The target is a DUF2591 domain-containing protein from Morganellaceae, possibly a single domain of a larger chain. Its site is a mostly helical surface bordered by loops and a short strand, mixing hydrophobic and charged residues. The binder is a 123-residue nanobody, numbered sequentially along its chain, as is the target. All structures and binding effects described here are computed predictions, not measurements.

Target sequence: MKTVKTSELSGRTLDWAVAMAGKLKVSINELGNVLVKDERFIGVYKPSERWGLCGKFIGQLWIEISVEEIDGVDYWYASPPHLVGDYATGSTPQEAICRAVAMVEFGDTVEIPEELLK

Starting nanobody: QVQLVETGGGLVQPGGSLRLSCTASGFTISEYPMNWVRQAPGKGLEWLSRIYRSPNSVKYADSVKGRFTISRDNAKNTLYLQMNSLQPDDTAVYFCARSPGVFSPGRYGFDSWGQGTQVTVSS

Structure prediction before any mutation:
């Protein structure tokens, strides 16, 4: 396990952090994909890429979403109200939402399996 | 059964200190973000501080930053709030509260909290 800043999570490290925030049973397959098992779902878990997996967090955490364009680049912001004064950012809305989920549970840092960091 | 019990409140003079304790039962305190919240007479709830699941991740409201310190003792399943430099406007009932799981259906807020402990700061 290695300590990583929550604001720097992306891809499968972010997907893993979201699964751990929800206390899901997780495993990492030979291709490096995050797999989750819960009562209703077994499979590859990519909430940082898939609206079907992360969209529910908007309602569950009352996340305010906004976007700002700077020099042709979109910066997405996700701000759940219980983070008062804090927010997550991302290059996509899914990334921002998932970082917000991880921040709510873990705060500024999170422990990541080293095999996901290769 | 989830239960939270606050202790350590009392009467203190301005500038004084108190340490509040919150003993949890029915769950492991390190598996949830934990919070301190207060309610002054005739006012709404004010969130004060949170300790996250990750080690050393804490946050404070601006009104208490630098004066209050949140901590936990996992062996005793207990949350603490060390309050220094207390002033009369810190007078309130203080609650510890557990943050809900992010996958739980529901609303912003807390899913468990105690009955509170009274803190009175007066000359």

At the start, CDR1 lies against target Lys23 and Glu105. CDR2 follows the target from Val104 to Thr109, and CDR3 covers a patch that includes target Ala21, Phe57, Trp62 and His82. Each variant is built on and compared with the parent sequence, meaning the best design at that point.

Versus the parent sequence, E31R is predicted to bind about equally well. Glu31 in CDR1 hydrogen-bonds to target Lys23 through its backbone. Arginine keeps that bond and adds some packing against the lysine. A backbone bond can survive a change of side chain, which probably explains why reversing the charge matters so little. Glu31 stays.

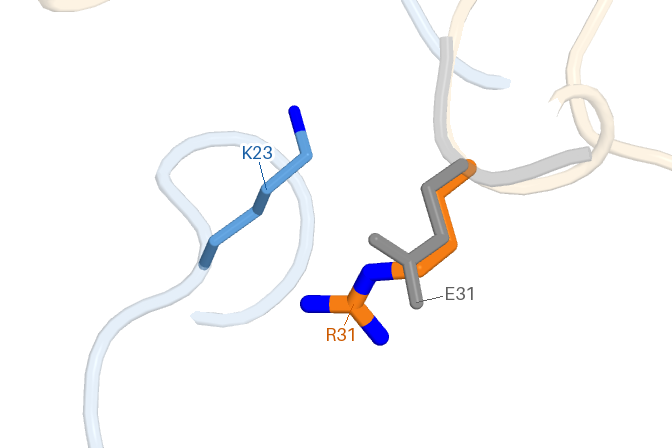
E31R beside target Lys23, with the old side chain in gray, the new one in orange and the target in blue. Here and below, any dashes link polar atoms that lie close in one sampled model; the text goes by what most predictions agree on, which may be fewer bonds.

Flagging Y32W+F103A: its predicted binding is probably indistinguishable from that of the parent sequence. Trp32 in CDR1 rests against target Lys23 as the tyrosine does. In CDR3, shrinking Phe103 to alanine keeps target Gly22 but gives up Leu24 and Phe57, while binder Val102 picks up the Phe57 contact. That may compensate, though the two swaps could also offset each other. Neither is kept.

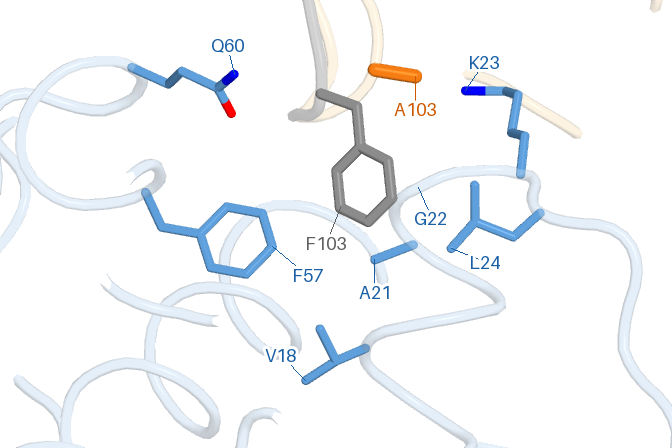
F103A, with target residues including Gly22, Leu24 and Phe57.

Here E31Q+K59H keeps predicted binding steady. Gln31 preserves the backbone bond to target Lys23. In CDR2, Lys59 forms salt bridges with target Asp86 and Asp108, and histidine trades these for contact with target Val84. The bridges therefore look replaceable, as solvent-exposed charge pairs often are. The parent sequence is unchanged.

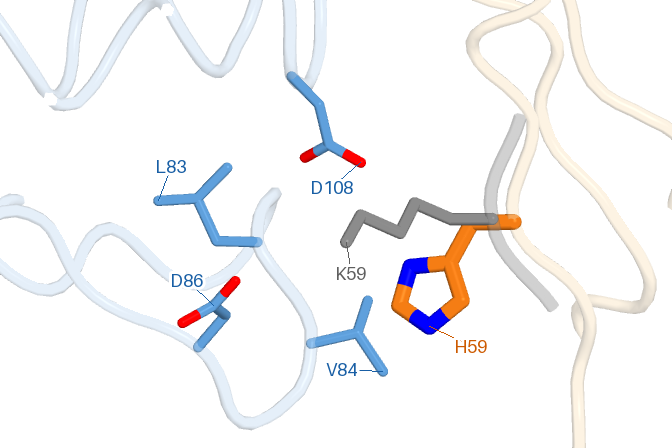
K59H near target Val84, Asp86 and Asp108.

For P33Y, the computed call is greatly weakened binding. Pro33 in CDR1 sits against target Glu105, and with tyrosine there the nanobody cannot be placed reliably. A large ring may not fit, or the loop may need proline's rigidity, but there are no dependable new contacts to settle the question. Pro33 stays.

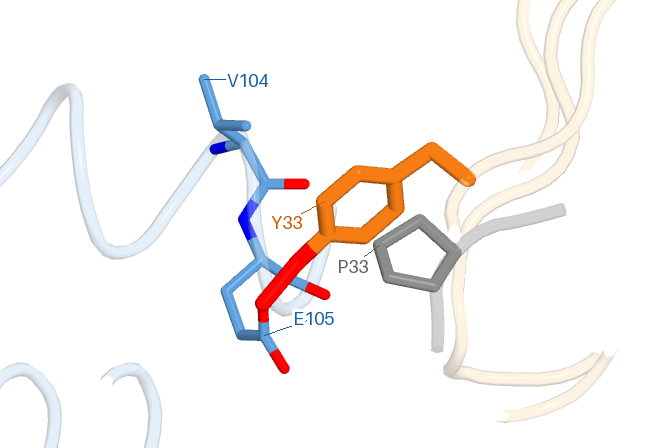
P33Y beside target Val104 and Glu105.

Consider R53W. Relative to the parent sequence, predicted affinity is sharply lowered. Arg53 in CDR2 ties two parts of the target together: it hydrogen-bonds to the backbone of Met20 and Ala21, lies against Lys23, Glu105 and Phe106, and holds Glu105 through both a salt bridge and a main-chain bond. The variant has no trustworthy bound structure. Tryptophan lacks arginine's charge and its fan of hydrogen-bond donors, the likely cause of the loss, and the swap is dropped.

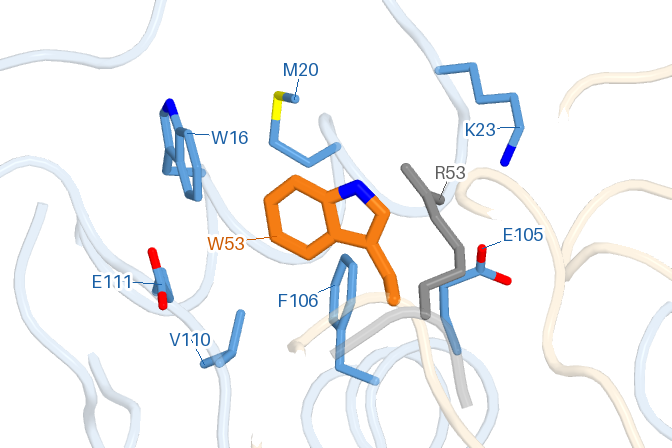
R53W, with target residues including Met20, Lys23, Glu105 and Phe106.

Versus the parent sequence, Y52R is expected to bind far worse. Tyr52 in CDR2 lies across target Val104, Glu105, Phe106 and Gly107, where a helix ends. With arginine, the binding arrangement becomes uncertain. A flexible, charged chain is probably a poor substitute for a flat ring on this surface, and Tyr52 stays.

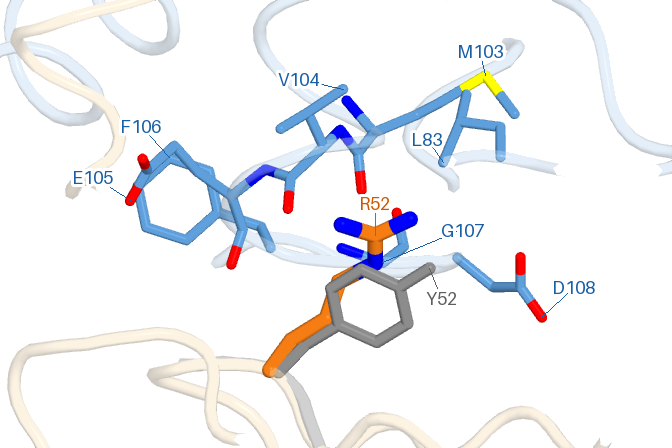
Y52R laid onto the earlier design's pose, with target residues including Val104 through Gly107.

Flagging V102Y+P105N: this variant is modelled as tighter than the parent sequence. Both swaps are in CDR3. Val102 contacts target Ala21, Leu61, Val101, Val104 and Glu105, whereas Tyr102 settles against Ala21, Gly22, Phe57 and Val101, with backbone hydrogen bonds to Gln60 and Glu105. Pro105 only grazes target Gln60, but Asn105 forms a main-chain bond with it.

Nearby, binder Ser104 gains a hydrogen bond to target His82, binder Phe103 shifts from target Leu24 and Phe57 to Lys23, and binder Tyr32 leaves that lysine. The loop appears to reseat, and this comparison alone cannot divide the credit. Both swaps enter the parent sequence.

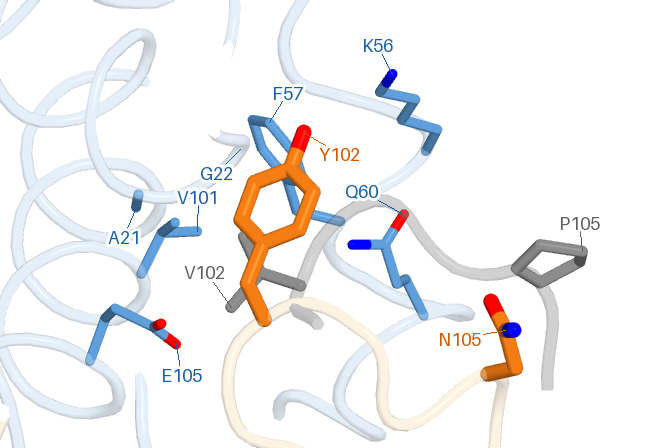
V102Y+P105N, with target residues including Ala21, Phe57, Gln60 and Glu105.

Here Y102I lowers predicted binding. Isoleucine still reaches target Ala21, Gly22 and Phe57 and also leans on Leu61 and Glu105, but it loses Val101 and the backbone bonds to Gln60 and Glu105. The hydrogen bonds from binder Ser57 to target Thr109 and from binder Ser104 to target His82 go too. Hydrophobic contact alone seems not to seat the loop as tyrosine does, so Tyr102 stays.

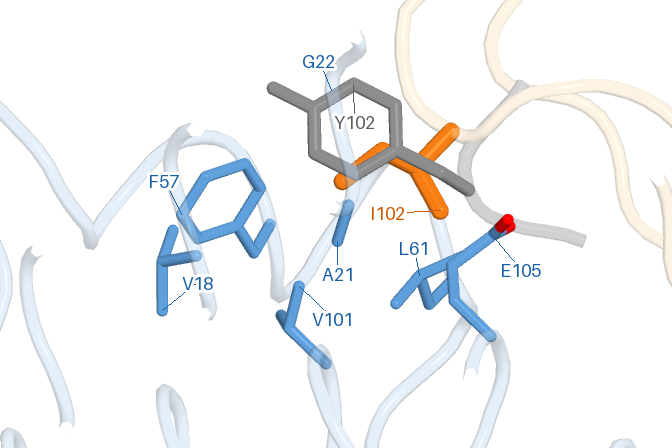
Y102I, with target residues including Ala21, Phe57, Leu61 and Val101.

For R50Q, the computed call is essentially unchanged binding. Either side chain at this CDR2 position only skims target His82. Elsewhere, binder Glu31 gains a salt bridge to target Lys23 and binder Arg53 no longer sits close to that like charge, while binder Asn105 loses its bond to target Gln60. Position 50 appears peripheral, and the swap is not taken up.

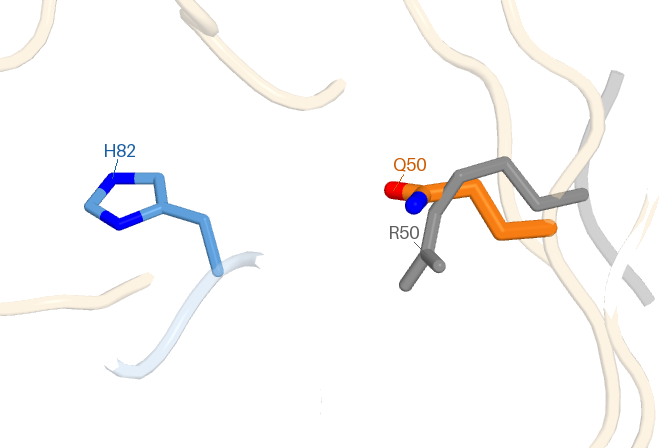
R50Q near target His82.

Consider S99D. Relative to the parent sequence, predicted affinity is raised. Ser99 in CDR3 has no steady contact with the target, and aspartate only brushes target His82, so direct contact does not explain the gain. Binder Glu31 gains a salt bridge to target Lys23, binder Arg53 is no longer close to that lysine, and binder Arg107 meets target Trp62. Against this, binder Ser104 loses packing with target His82 and binder Asn105 its bond to target Gln60. Several of these shifts also accompany the neutral R50Q, so an effect on CDR3 shape is plausible but unproven. Asp99 is carried forward.

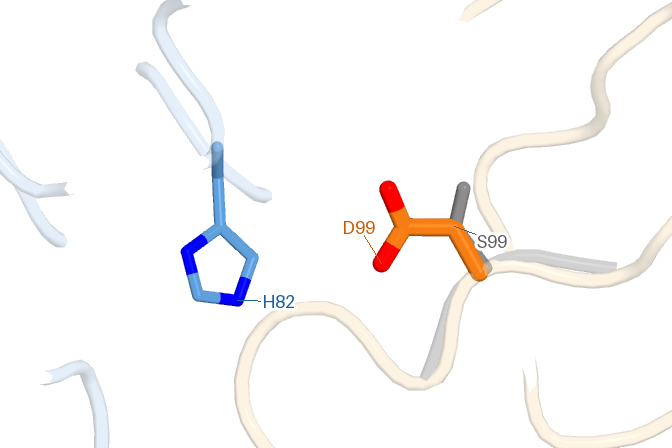
S99D near target His82.

Versus the parent sequence, Y52F is predicted to bind about as well. Phenylalanine covers the same target stretch, Val104 through Gly107, while binder Arg50 moves its hydrogen bond from the backbone of target His82 to that of Val104. The ring evidently does the work, with little help from the hydroxyl. Tyr52 is retained.

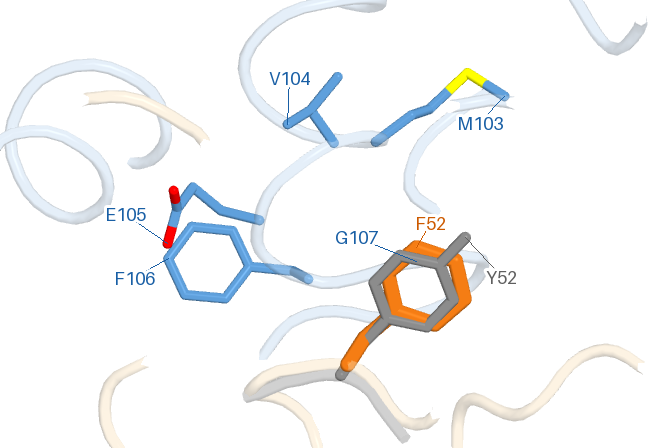
Y52F alongside target Met103 through Gly107.

Flagging S57L: the prediction is far looser binding than the parent sequence. Ser57 in CDR2 tucks against target Gly107 and hydrogen-bonds to Thr109 and to the backbone of Phe106 and Asp108. Leucine touches Gly107, Asp108 and Thr109 but makes none of those bonds. It probably covers polar groups without satisfying them, and added packing in CDR3 does not make up the difference. The swap is dropped.

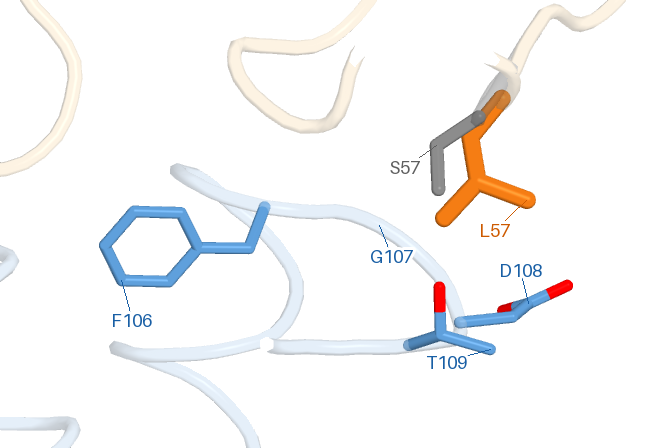
S57L alongside target Phe106 through Thr109.

Here S57Q lowers expected binding. Glutamine lies against target Asp108 and Thr109 and hydrogen-bonds to both, but lacks serine's bond to the Phe106 backbone and its contact with Gly107. The penalty is milder than for leucine, which suggests that both polarity and small size matter at this turn. Ser57 stays.

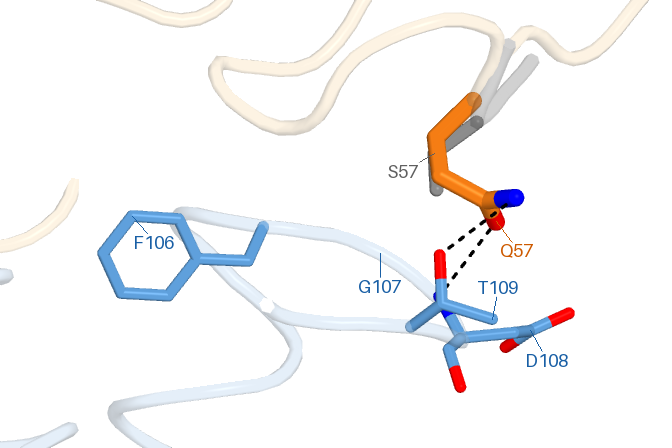
S57Q alongside target Phe106 through Thr109.

For Y102V, the computed call is greatly weakened binding. Restoring the original valine keeps contact with target Ala21 and Phe57 and the backbone bond to Glu105, but loses Gly22, Val101 and the bond to Gln60. The salt bridge from binder Glu31 to target Lys23 also goes. Because binder Asn105 remains, this variant isolates the value of Tyr102 in the current background. Valine and isoleucine both seem to lack the ring's reach, and tyrosine is kept.

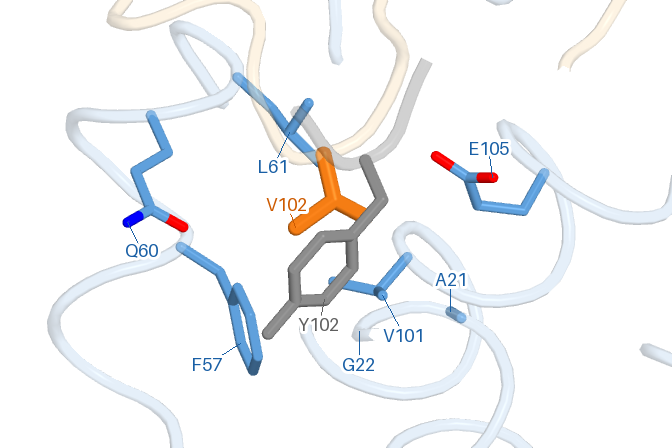
Y102V, with target residues including Gly22, Phe57, Gln60 and Val101.

Consider G101N+G106P. Predicted affinity is lowered relative to the parent sequence. In CDR3, Gly101 lightly meets target Leu61, His82, Val104 and Glu105, whereas Asn101 grazes Gly22 and Lys23. Gly106 shares a main-chain hydrogen bond with target Gln60, which Pro106 reduces to glancing contact. Binder Glu31 also loses its bridge to target Lys23, and binder Arg53 again lies near that positive charge. Proline has no backbone NH, and both swaps restrict the loop, so either could be responsible. Both glycines stay.

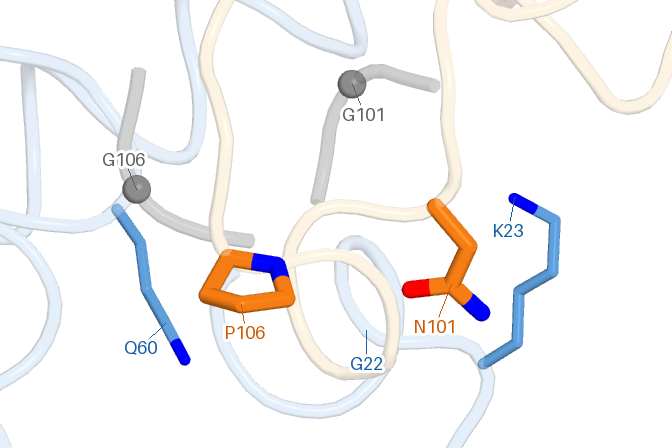
G101N+G106P near target Gly22, Lys23 and Gln60, with the old binder laid onto the new pose.

Versus the parent sequence, F103E is predicted to bind better. Phe103 in CDR3 rests against target Gly22 and Lys23, and glutamate replaces that packing with a salt bridge to the lysine, taking over from binder Glu31. Binder Tyr102 gains packing with target Glu105 as binder Pro33 loses it, and binder Arg53 comes close to target Lys23. A complementary charge probably suits this spot better than a ring, consistent with the earlier tolerance of alanine in a paired swap. Glu103 joins the parent sequence.

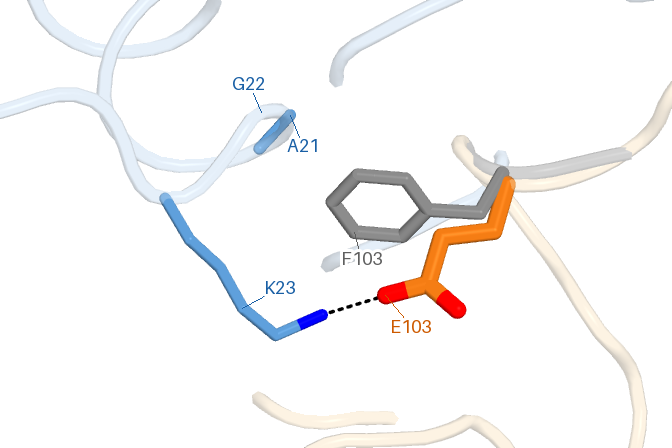
F103E beside target Ala21, Gly22 and Lys23.

Flagging S54F+G101R: binding is modelled as far looser than for the parent sequence. Ser54 in CDR2 nestles against target Phe106 and hydrogen-bonds to the backbone of Phe106 and Thr109, while Gly101 in CDR3 lies just within reach of the target. The variant yields no reliable placement. Phenylalanine removes a bonding hydroxyl and both swaps add considerable bulk, so crowding is plausible, but the blame cannot be assigned. Neither is kept.

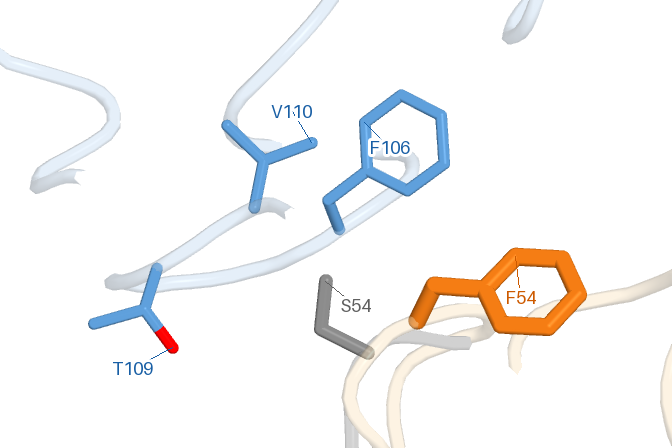
S54F near target Phe106, Thr109 and Val110.

Here Y52S steeply lowers predicted binding. Of the target stretch from Val104 to Gly107 that tyrosine covers, serine reaches only Phe106, and binder Arg107 also loses target Trp62. With phenylalanine tolerated and both arginine and serine heavily penalized, the likely requirement is an aromatic face. Tyr52 stays.

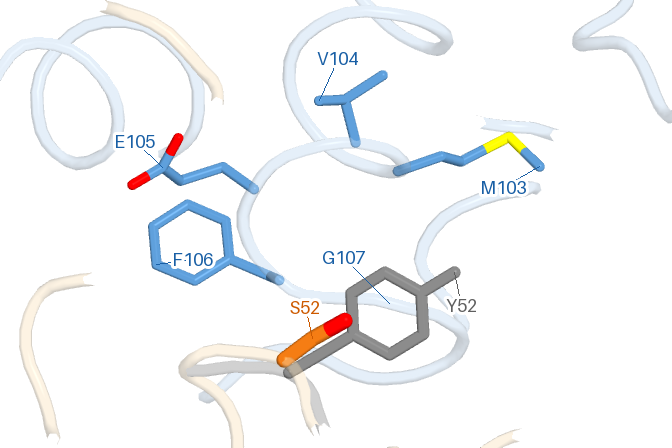
Y52S alongside target Met103 through Gly107.

The best design overall carries S99D+V102Y+F103E+P105N, all in CDR3. It is predicted to bind far better than the starting nanobody, and its interface is modelled with confidence.

Final nanobody: QVQLVETGGGLVQPGGSLRLSCTASGFTISEYPMNWVRQAPGKGLEWLSRIYRSPNSVKYADSVKGRFTISRDNAKNTLYLQMNSLQPDDTAVYFCARDPGYESNGRYGFDSWGQGTQVTVSS

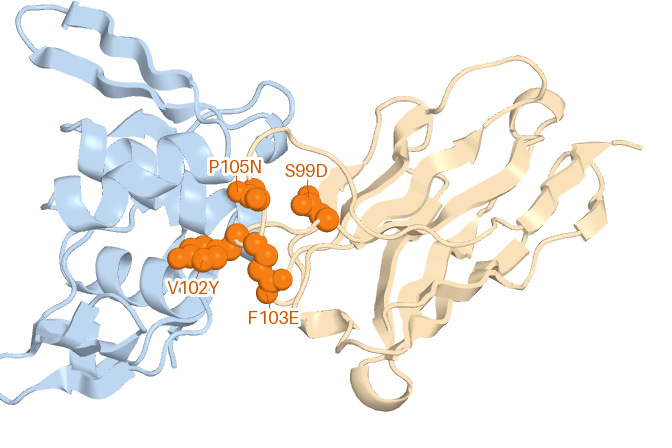
The final complex, with the target in pale blue, the binder in pale orange and the side chains that differ from the start as orange spheres.

The predictions favor a binder that holds the target's Val104 to Thr109 stretch with CDR2. That calls for an aromatic ring at binder position 52, arginine at 53 to pair with target Glu105 and bond to the backbone of Met20 and Ala21, and a small hydrogen-bonding serine at 57. Binder Ser54 appears to play a similar part, though it is tested only in a pair.

In CDR3, they favor tyrosine at 102 against target Ala21, Gly22, Phe57 and Val101, glutamate at 103 facing target Lys23, and aspartate at 99, whose benefit may be indirect. The separate contribution of binder Asn105 is unknown. Binder positions 31 and 50 accept the swaps tried without predicted gain, as do 32 and 59 within pairs. The changes to avoid, by these predictions, are removing the ring at 52, placing aliphatic side chains at 102, putting large aromatics at 33 or 53, and lengthening 57. On evidence from paired swaps only, the same goes for bulk at 54 or 101 and proline at 106.